Engineer: The target is a RidA family protein from Burkholderiales: MGNLICSSGIGGKDPADGQLPPDAASQARLAFDNMERLLEAGGATLADVAKLTVYAKDNSVRQAINTEWLRCFPDAADRPARHILIQDLQHGMWLQLEFIALIQKAG

The starting nanobody, numbered sequentially along its chain, is: QVQLQESGGGLVQPGGSLRLSCAASGSISSLNSMGWYRQPPGKQREWVATIYSDGPTHYADSVKGRFAISRDNAKNTVYLQMNDLKPEDTAVYYCNAVAGLRQSWGQGTQVTVSS

A model of the two together, with the target as the first chain:
């Protein structure tokens, strides 16, 4: 639909060189930044995100996910739905994001 | 259960430097990260910098190359070195700590950059 944006998987690759940093914190930061870039390219912002699914390698990355989540969605009253799932990921990957966003129209 | 105490704010001329400190106490063994936010006059609070417990640092674009966040583990203290200060850096600066989904905040320290 014209108001609905659904992403594919968003990893923590650095857009400057296409490489995954080795550490979970850097990948988490980059994944969330890459999500914001994709939203902006589609005419949306973080405020338009309705649901965020996070595929995590294991629970050890959860703290980095939470830090970046709170940075990107600082107002508890306006946060999207969030679901974190543990999943086998490609070698070197700590997490992958998928989002659903809805652009609100006037009226 | 984490208590945060900021210090180091003040009045400084453009181009000057300040070093903010944030001492953490209480239940600090489970912290994932500490960092700094700021609230300019009449604006919403905005993120400035983060340091993770395992070392990585990240910065907002507006402060990259001018600000540096660091940690002294022996003192449980995080620092923000602010160089080449500009009038737009004027804000109340807040220390932040994250454990799980819990956030702890300091009371803030005023930084004013004015000629």
């Amino acid at each position: 639909m014209g108001n609905l944006i659904c992403s594919s998987g968003i990893g923590g690759k650095d857009p400057a060189d296409g490489q995954l940093p080795p550490d979970a914190a850097s990948q988490a930061r980059l994944a969330f930044d890459n999500m914001e870039r994709l939203l902006e390219a589609g005419g949306a912002t973080l405020a338009d995100v309705a649901k965020l699914t996070v595929y995590a390698k294991d629970n050890s990355v959860r703290q980095a996910i939470n830090t970046e989540w709170l940075r990107c969605f600082p107002d508890a009253a306006d946060r999207p739905a969030r679901h974190i799932l543990i999943q086998d990921l490609q070698h070197g990957m700590w997490l992958q994001l998928e989002f659903i966003a809805l652009i609100q129209k006037a009226g | 259960q984490v208590q945060l105490q900021e210090s180091g704010g003040g009045l400084v001329q453009p181009g000057g430097s300040l070093r903010l400190s944030c001492a953490a106490s209480g239940s600090i063994s489970s912290l994932n990260s500490m960092g700094w936010y700021r609230q300019p006059p009449g604006k919403q609070r905005e993120w400035v910098a983060t340091i993770y417990s395992d070392g990585p640092t990240h910065y907002a674009d507006s402060v990259k190359g001018r600000f540096a966040i660091s940690r002294d583990n022996a003192k449980n203290t995080v620092y923000l070195q602010m160089n080449d200060l500009k009038p737009e850096d004027t804000a109340v600066y807040y220390c932040n700590a994250v454990a799980g989904l819990r956030q702890s905040w300091g009371q803030g320290t005023q930084v004013t950059v004015s000629s």

Analyst: All structures and binding effects discussed here are computed predictions, not laboratory measurements.

Engineer: What does N32F, in the binder's CDR1, do?

Analyst: Predicted binding is weaker. Neither version has a reliable placement on the target, so contacts cannot explain the difference. The starting sequence remains the working design.

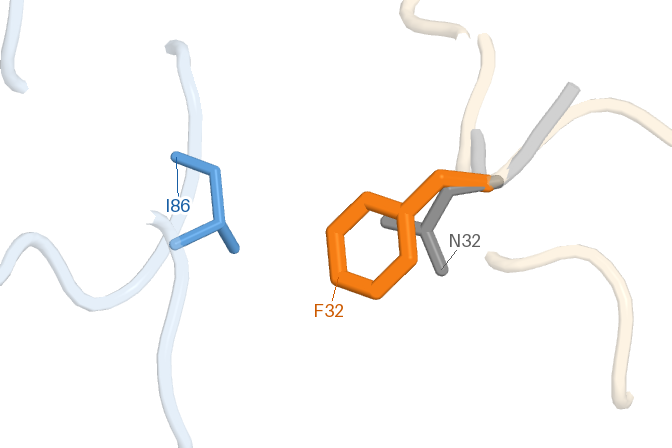
N32F near target I86, with the old side chain gray, the new one orange and the target blue. These views use one predicted model apiece and draw its polar contacts as dashes; the description keeps to bonds found in a majority of the models.

Engineer: What about H58Y/Y59H/L101H?

Analyst: It is disfavored by the calculation and is dropped. Two CDR2 rings trade places and a CDR3 leucine turns polar, but there is still no dependable pose to interpret.

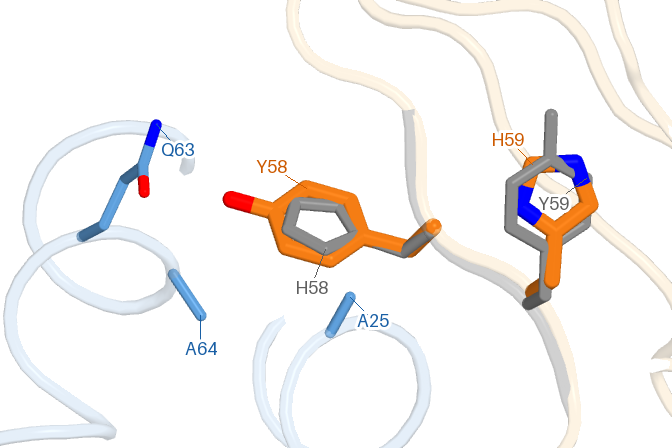
H58Y/Y59H with target A25, Q63 and A64.

Engineer: And N96S/L101D/Q103E, all in CDR3?

Analyst: The modelled interaction gets far stronger, and this becomes the working design. A confident pose appears: binder E103 forms a salt bridge with target R79 and rests against L70, D101 hydrogen-bonds to target N66, and S96 grazes target L70. The charge pairing plausibly helps anchor the binder, though the trial isolates no single swap.

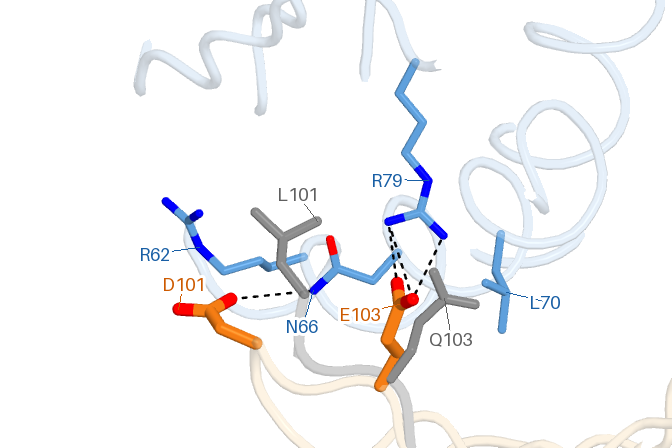
L101D/Q103E with target R62, N66, L70 and R79.

Engineer: How does N32T/Y52D/D101Y fare?

Analyst: It is predicted to destabilize the complex severely. In the working design, N32 hydrogen-bonds to target T67 and the Q63 backbone, while Y52, in CDR2, lies against target A25 and T67 and bonds to E68. Replacing both along with D101 leaves no reliable pose, and the blame cannot be divided.

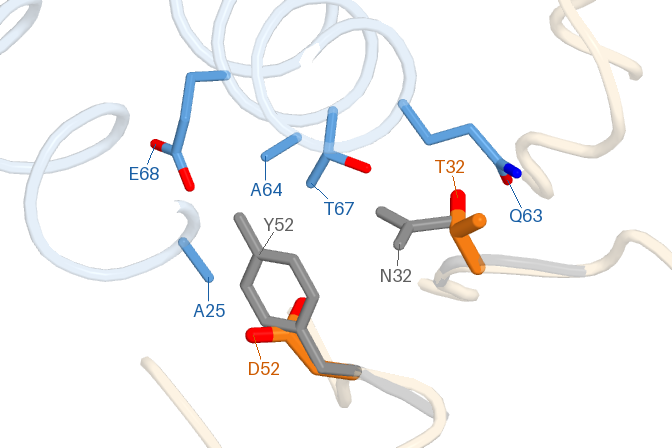
N32T/Y52D with target A25, Q63, T67 and E68.

Engineer: What happens with V98D?

Analyst: Predicted binding is much weaker. This CDR3 valine sits against N66 and T67 on a target helix, and with aspartate the placement becomes uncertain. Although those neighbors are polar, burying a charge against them probably costs too much lost hydration.

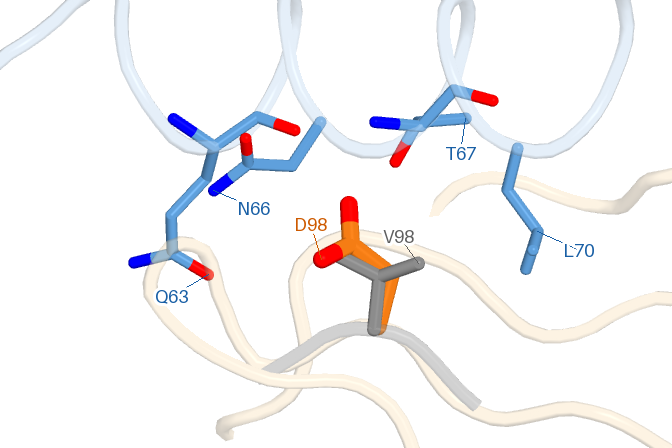
V98D with target Q63, N66, T67 and L70.

Engineer: And S30F/Y52F/D101Y?

Analyst: The calculation strongly disfavors it. Binder S30 only brushes target Q63 and becomes much bulkier, while the other swaps remove the groups that bond to target E68 and N66. No clear pose survives, and any of these changes could be responsible.

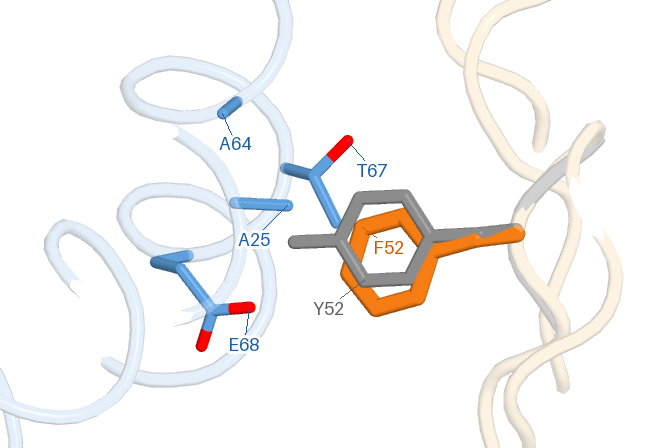
Y52F with target A25, A64, T67 and E68.

Engineer: What does N32R/Y52W/D101N give?

Analyst: The modelled interface deteriorates sharply, with no trustworthy pose. Arginine and tryptophan may crowd the helix where binder N32 and Y52 make their hydrogen bonds, and asparagine removes the charge at 101. Their separate effects are unknown.

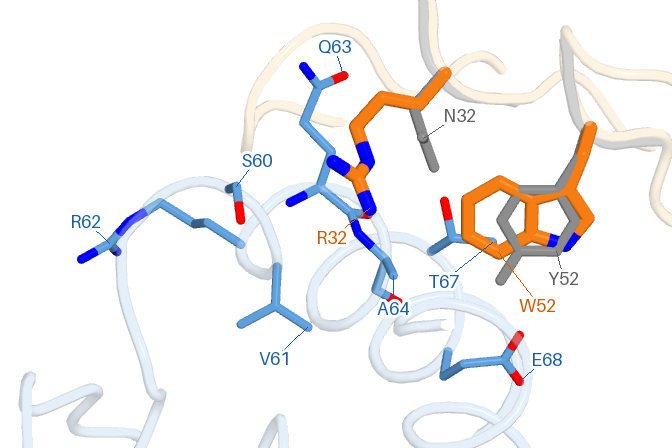
N32R/Y52W with target R62, Q63, A64, T67 and E68.

Engineer: What about Y52F alone?

Analyst: Predicted binding is far weaker. Phenylalanine keeps the ring that covers target A25 and T67 but lacks the hydroxyl that bonds to E68. That small deletion is enough to lose the confident pose, which suggests the hydrogen bond is important.

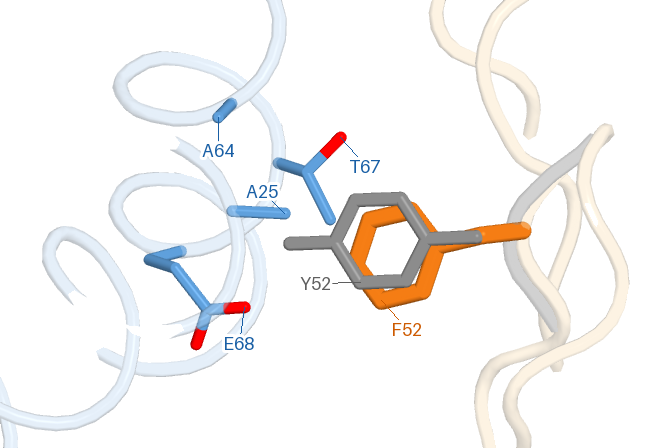
Y52F beside target A25, A64, T67 and E68.

Engineer: How does L31I, in CDR1, turn out?

Analyst: It is favored by the calculation and joins the working design. Leucine only skims target Q63, and isoleucine makes no consistent target contact, so contacts do not explain the gain. Branching closer to the backbone might help shape the loop.

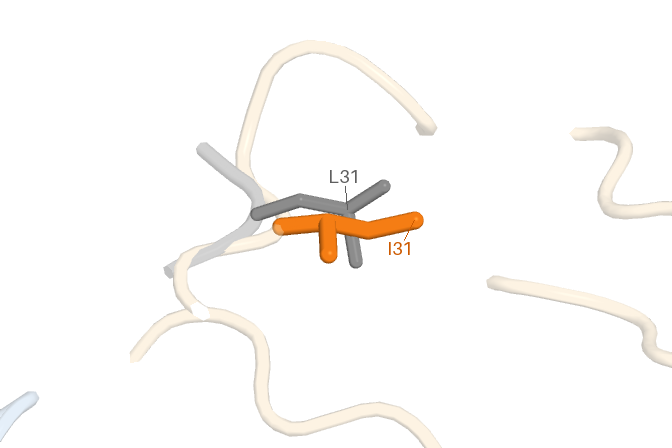
L31I, with no target residue near enough to draw.

Engineer: And Y52S/H58D/V98Q?

Analyst: The modelled interaction gets much weaker, and the pose is no longer dependable. Binder H58 leans on and hydrogen-bonds to target R29, and V98 now touches target N66, T67 and L70. Aspartate could in principle pair with that arginine, but it arrives with the loss of the Y52 ring and a polar replacement for valine, so it cannot be judged separately.

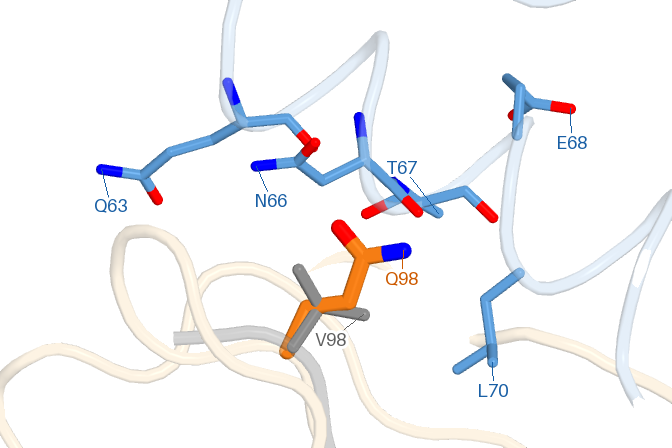
V98Q with target Q63, N66, T67, E68 and L70.

Engineer: What does D54Y do in CDR2?

Analyst: It is predicted to destabilize the complex, so D54 stays. The aspartate has no lasting target contact, whereas tyrosine reaches target A25. Meanwhile, binder framework residue R45 loses its contact with target P74. A gain at one edge of the interface may disturb the fit elsewhere.

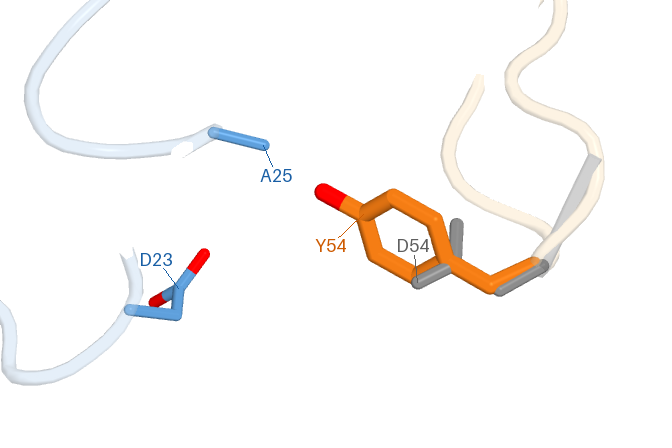
D54Y with target D23 and A25.

Engineer: How about S33K?

Analyst: Predicted binding weakens greatly. This CDR1 serine nestles against target T67 and hydrogen-bonds to it. Lysine is probably too long for such a close approach, and the binder has no settled placement.

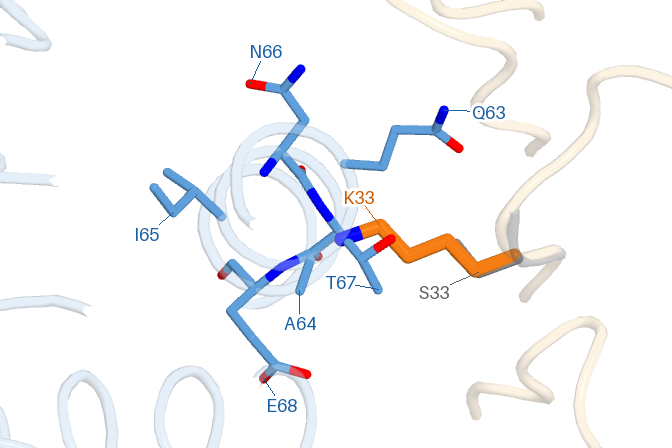
S33K with target residues Q63 through E68.

Engineer: What comes of N32E?

Analyst: The modelled interface deteriorates badly. Glutamate still touches target Q63 and bonds to it through its own backbone, but the bond to target T67 disappears. Binder Y52 gains contact with target Q63 and A64, while binder Q44, R45 and V98 lose their respective contacts with target D78, P74 and T67. The longer, charged side chain seems to upset the wider fit.

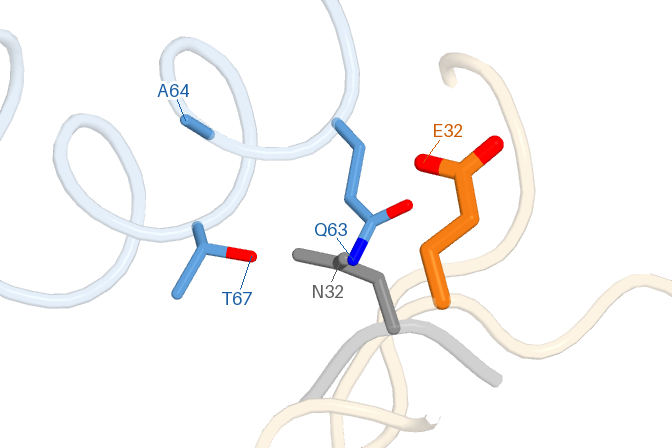
N32E with target Q63, A64 and T67.

Engineer: And S33Q?

Analyst: It is heavily disfavored by the calculation, with no convincing pose. Glutamine is neutral and can form hydrogen bonds, yet it does not stand in for serine at target T67. Together with the lysine result, that points to size as the likely problem.

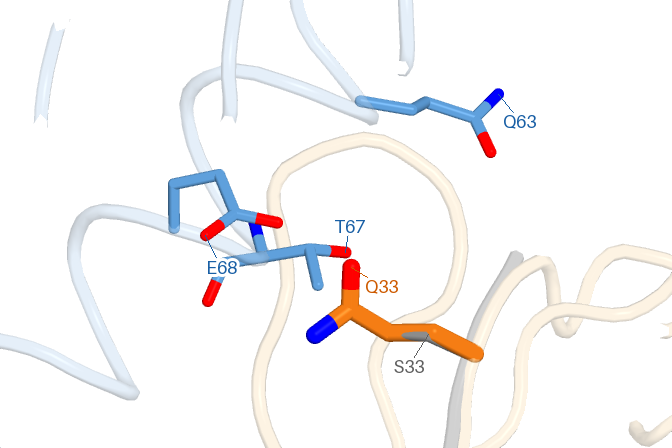
S33Q with target Q63, T67 and E68.

Engineer: What is the effect of Y52K?

Analyst: The modelled interaction gets far weaker. Lysine might seem a natural partner for target E68, but no reliable pose emerges. Since phenylalanine also fares poorly, the site appears to need both the flat ring and the hydroxyl it holds in place.

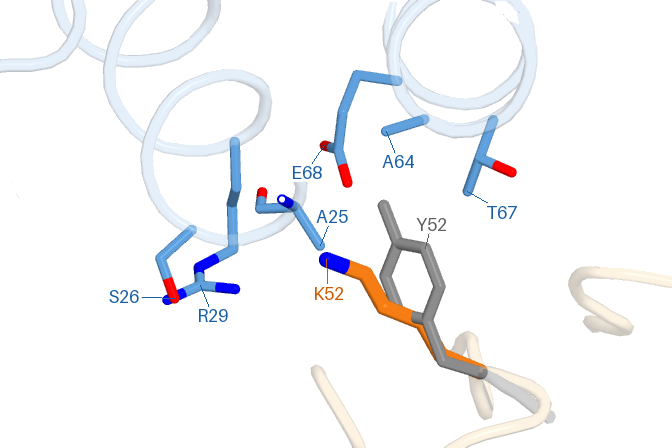
Y52K with target A25, R29, T67 and E68.

Engineer: How does S96W do?

Analyst: It is predicted to destabilize the complex greatly. Where serine hardly reaches target L70, tryptophan presses against T67, L70 and R71. Binder Y52 and P56 also pick up target A64 and A25, respectively. However, binder framework residue Y37 loses its packing against target L70, R71 and P74. The large ring apparently displaces contacts worth more than those it adds.

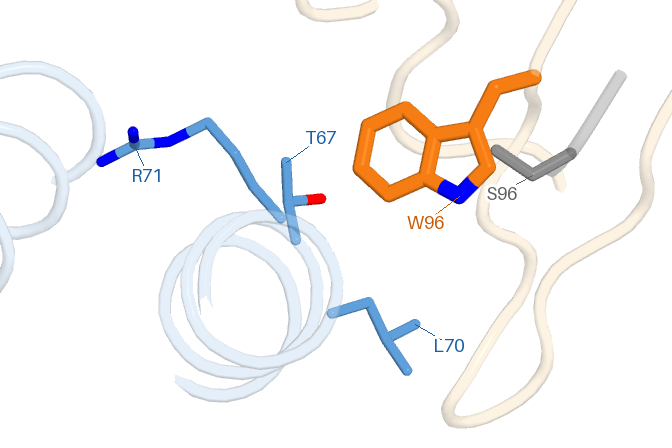
S96W with target T67, L70 and R71.

Engineer: What about N32K/H58W/E103L?

Analyst: Predicted binding is much weaker, and the placement turns uncertain. The swaps replace side chains that hydrogen-bond to target Q63, T67 and R29, and remove the charge that pairs with target R79. The trial cannot show which loss matters most.

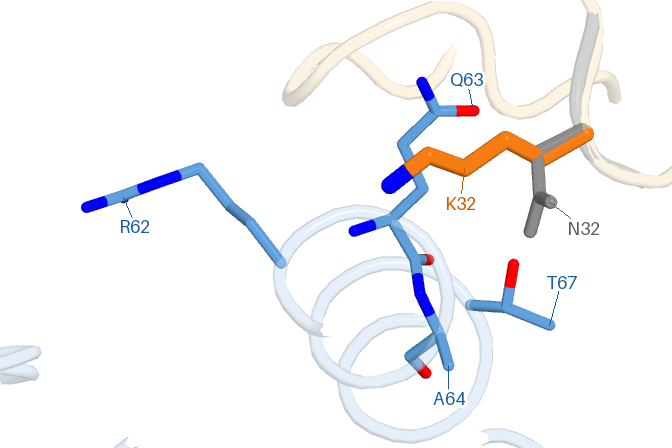
N32K with target R62, Q63, A64 and T67.

Engineer: What does N32F do in the current working design?

Analyst: The modelled interface improves, and the swap is kept. Phenylalanine gives up asparagine's hydrogen bonds and lies against target Q63 and A64. Binder V98 also loses target T67, and binder G100 and D101 lose their bonds to target N66. Covering the helix surface with a ring seems to outweigh those losses. The same swap is disfavored in the starting sequence, perhaps because the ring helps only once the binder has a defined pose.

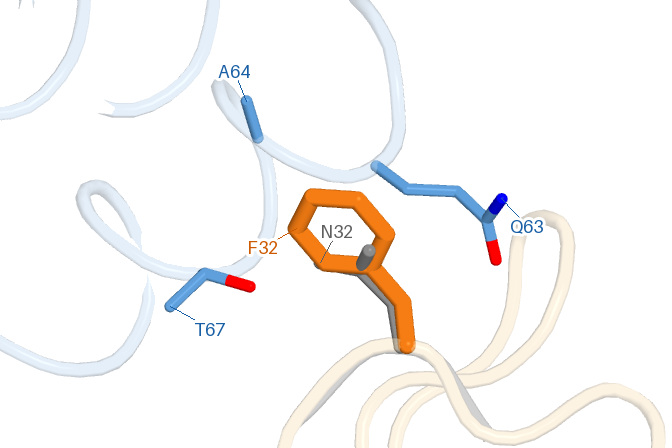
N32F with target Q63, A64 and T67.

Engineer: And F32Q/V98M/G100T?

Analyst: The calculation strongly disfavors it. Binder Q32 keeps contact with target Q63 but not A64. Binder M98 touches target N66 and L70 instead of Q63 and N66, and the backbone bond from binder position 100 moves from target Q63 to N66. The binder shifts, and its Q44 and R45 let go of target D78 and P74. That movement may explain the result, but it cannot be pinned on one swap.

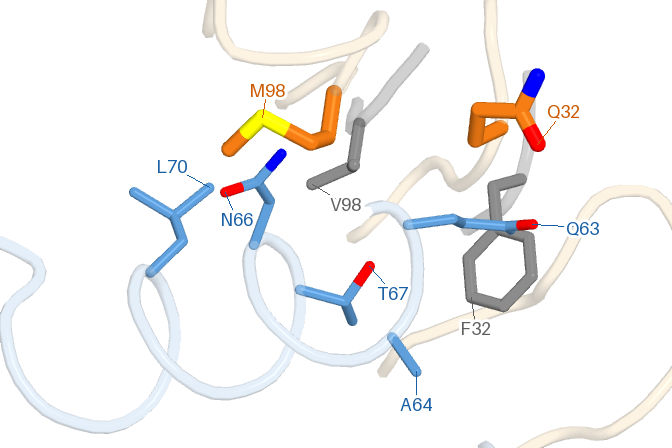
F32Q/V98M with target Q63, A64, N66, T67 and L70.

Engineer: Which design comes out best overall?

Analyst: The one carrying L31I/N32F/N96S/L101D/Q103E, with far stronger predicted binding than the start and a confident modelled interface: QVQLQESGGGLVQPGGSLRLSCAASGSISSIFSMGWYRQPPGKQREWVATIYSDGPTHYADSVKGRFAISRDNAKNTVYLQMNDLKPEDTAVYYCSAVAGDRESWGQGTQVTVSS

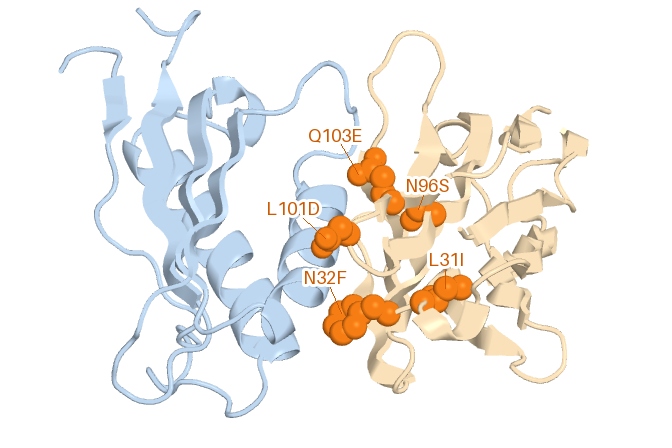
The final complex, with the target pale blue, the binder pale orange and the side chains that differ from the start as orange spheres.

Engineer: What does this target want from a binder?

Analyst: The predictions favor a close fit along the target helix from Q63 to R71. The clearest preferences are tyrosine at binder position 52, with its hydroxyl reaching target E68, and a small serine at 33, bonded to target T67. Once the pose is established, phenylalanine at 32 suits target Q63 and A64, and isoleucine at 31 helps without steady contact.

In CDR3, they favor compact, nonpolar V98 against target Q63 and N66, and small S96. Binder E103 pairs with target R79, although its benefit is never separated from that of S96 and D101. Binder H58 holds target R29, and the G100 backbone bonds to target Q63, but neither is tested alone.

The framework carries part of the modelled interface too: binder Y37, W47 and W105 cover the target patch around L70 and R71, while binder Q44 and R45 reach target loop residues D78 and P74.

The predictions argue against long side chains at binder position 33, a bulky ring at 96, negative charge at 32 or 98, and replacing Y52. They also disfavor new contacts that come at the expense of the framework's hold on the target.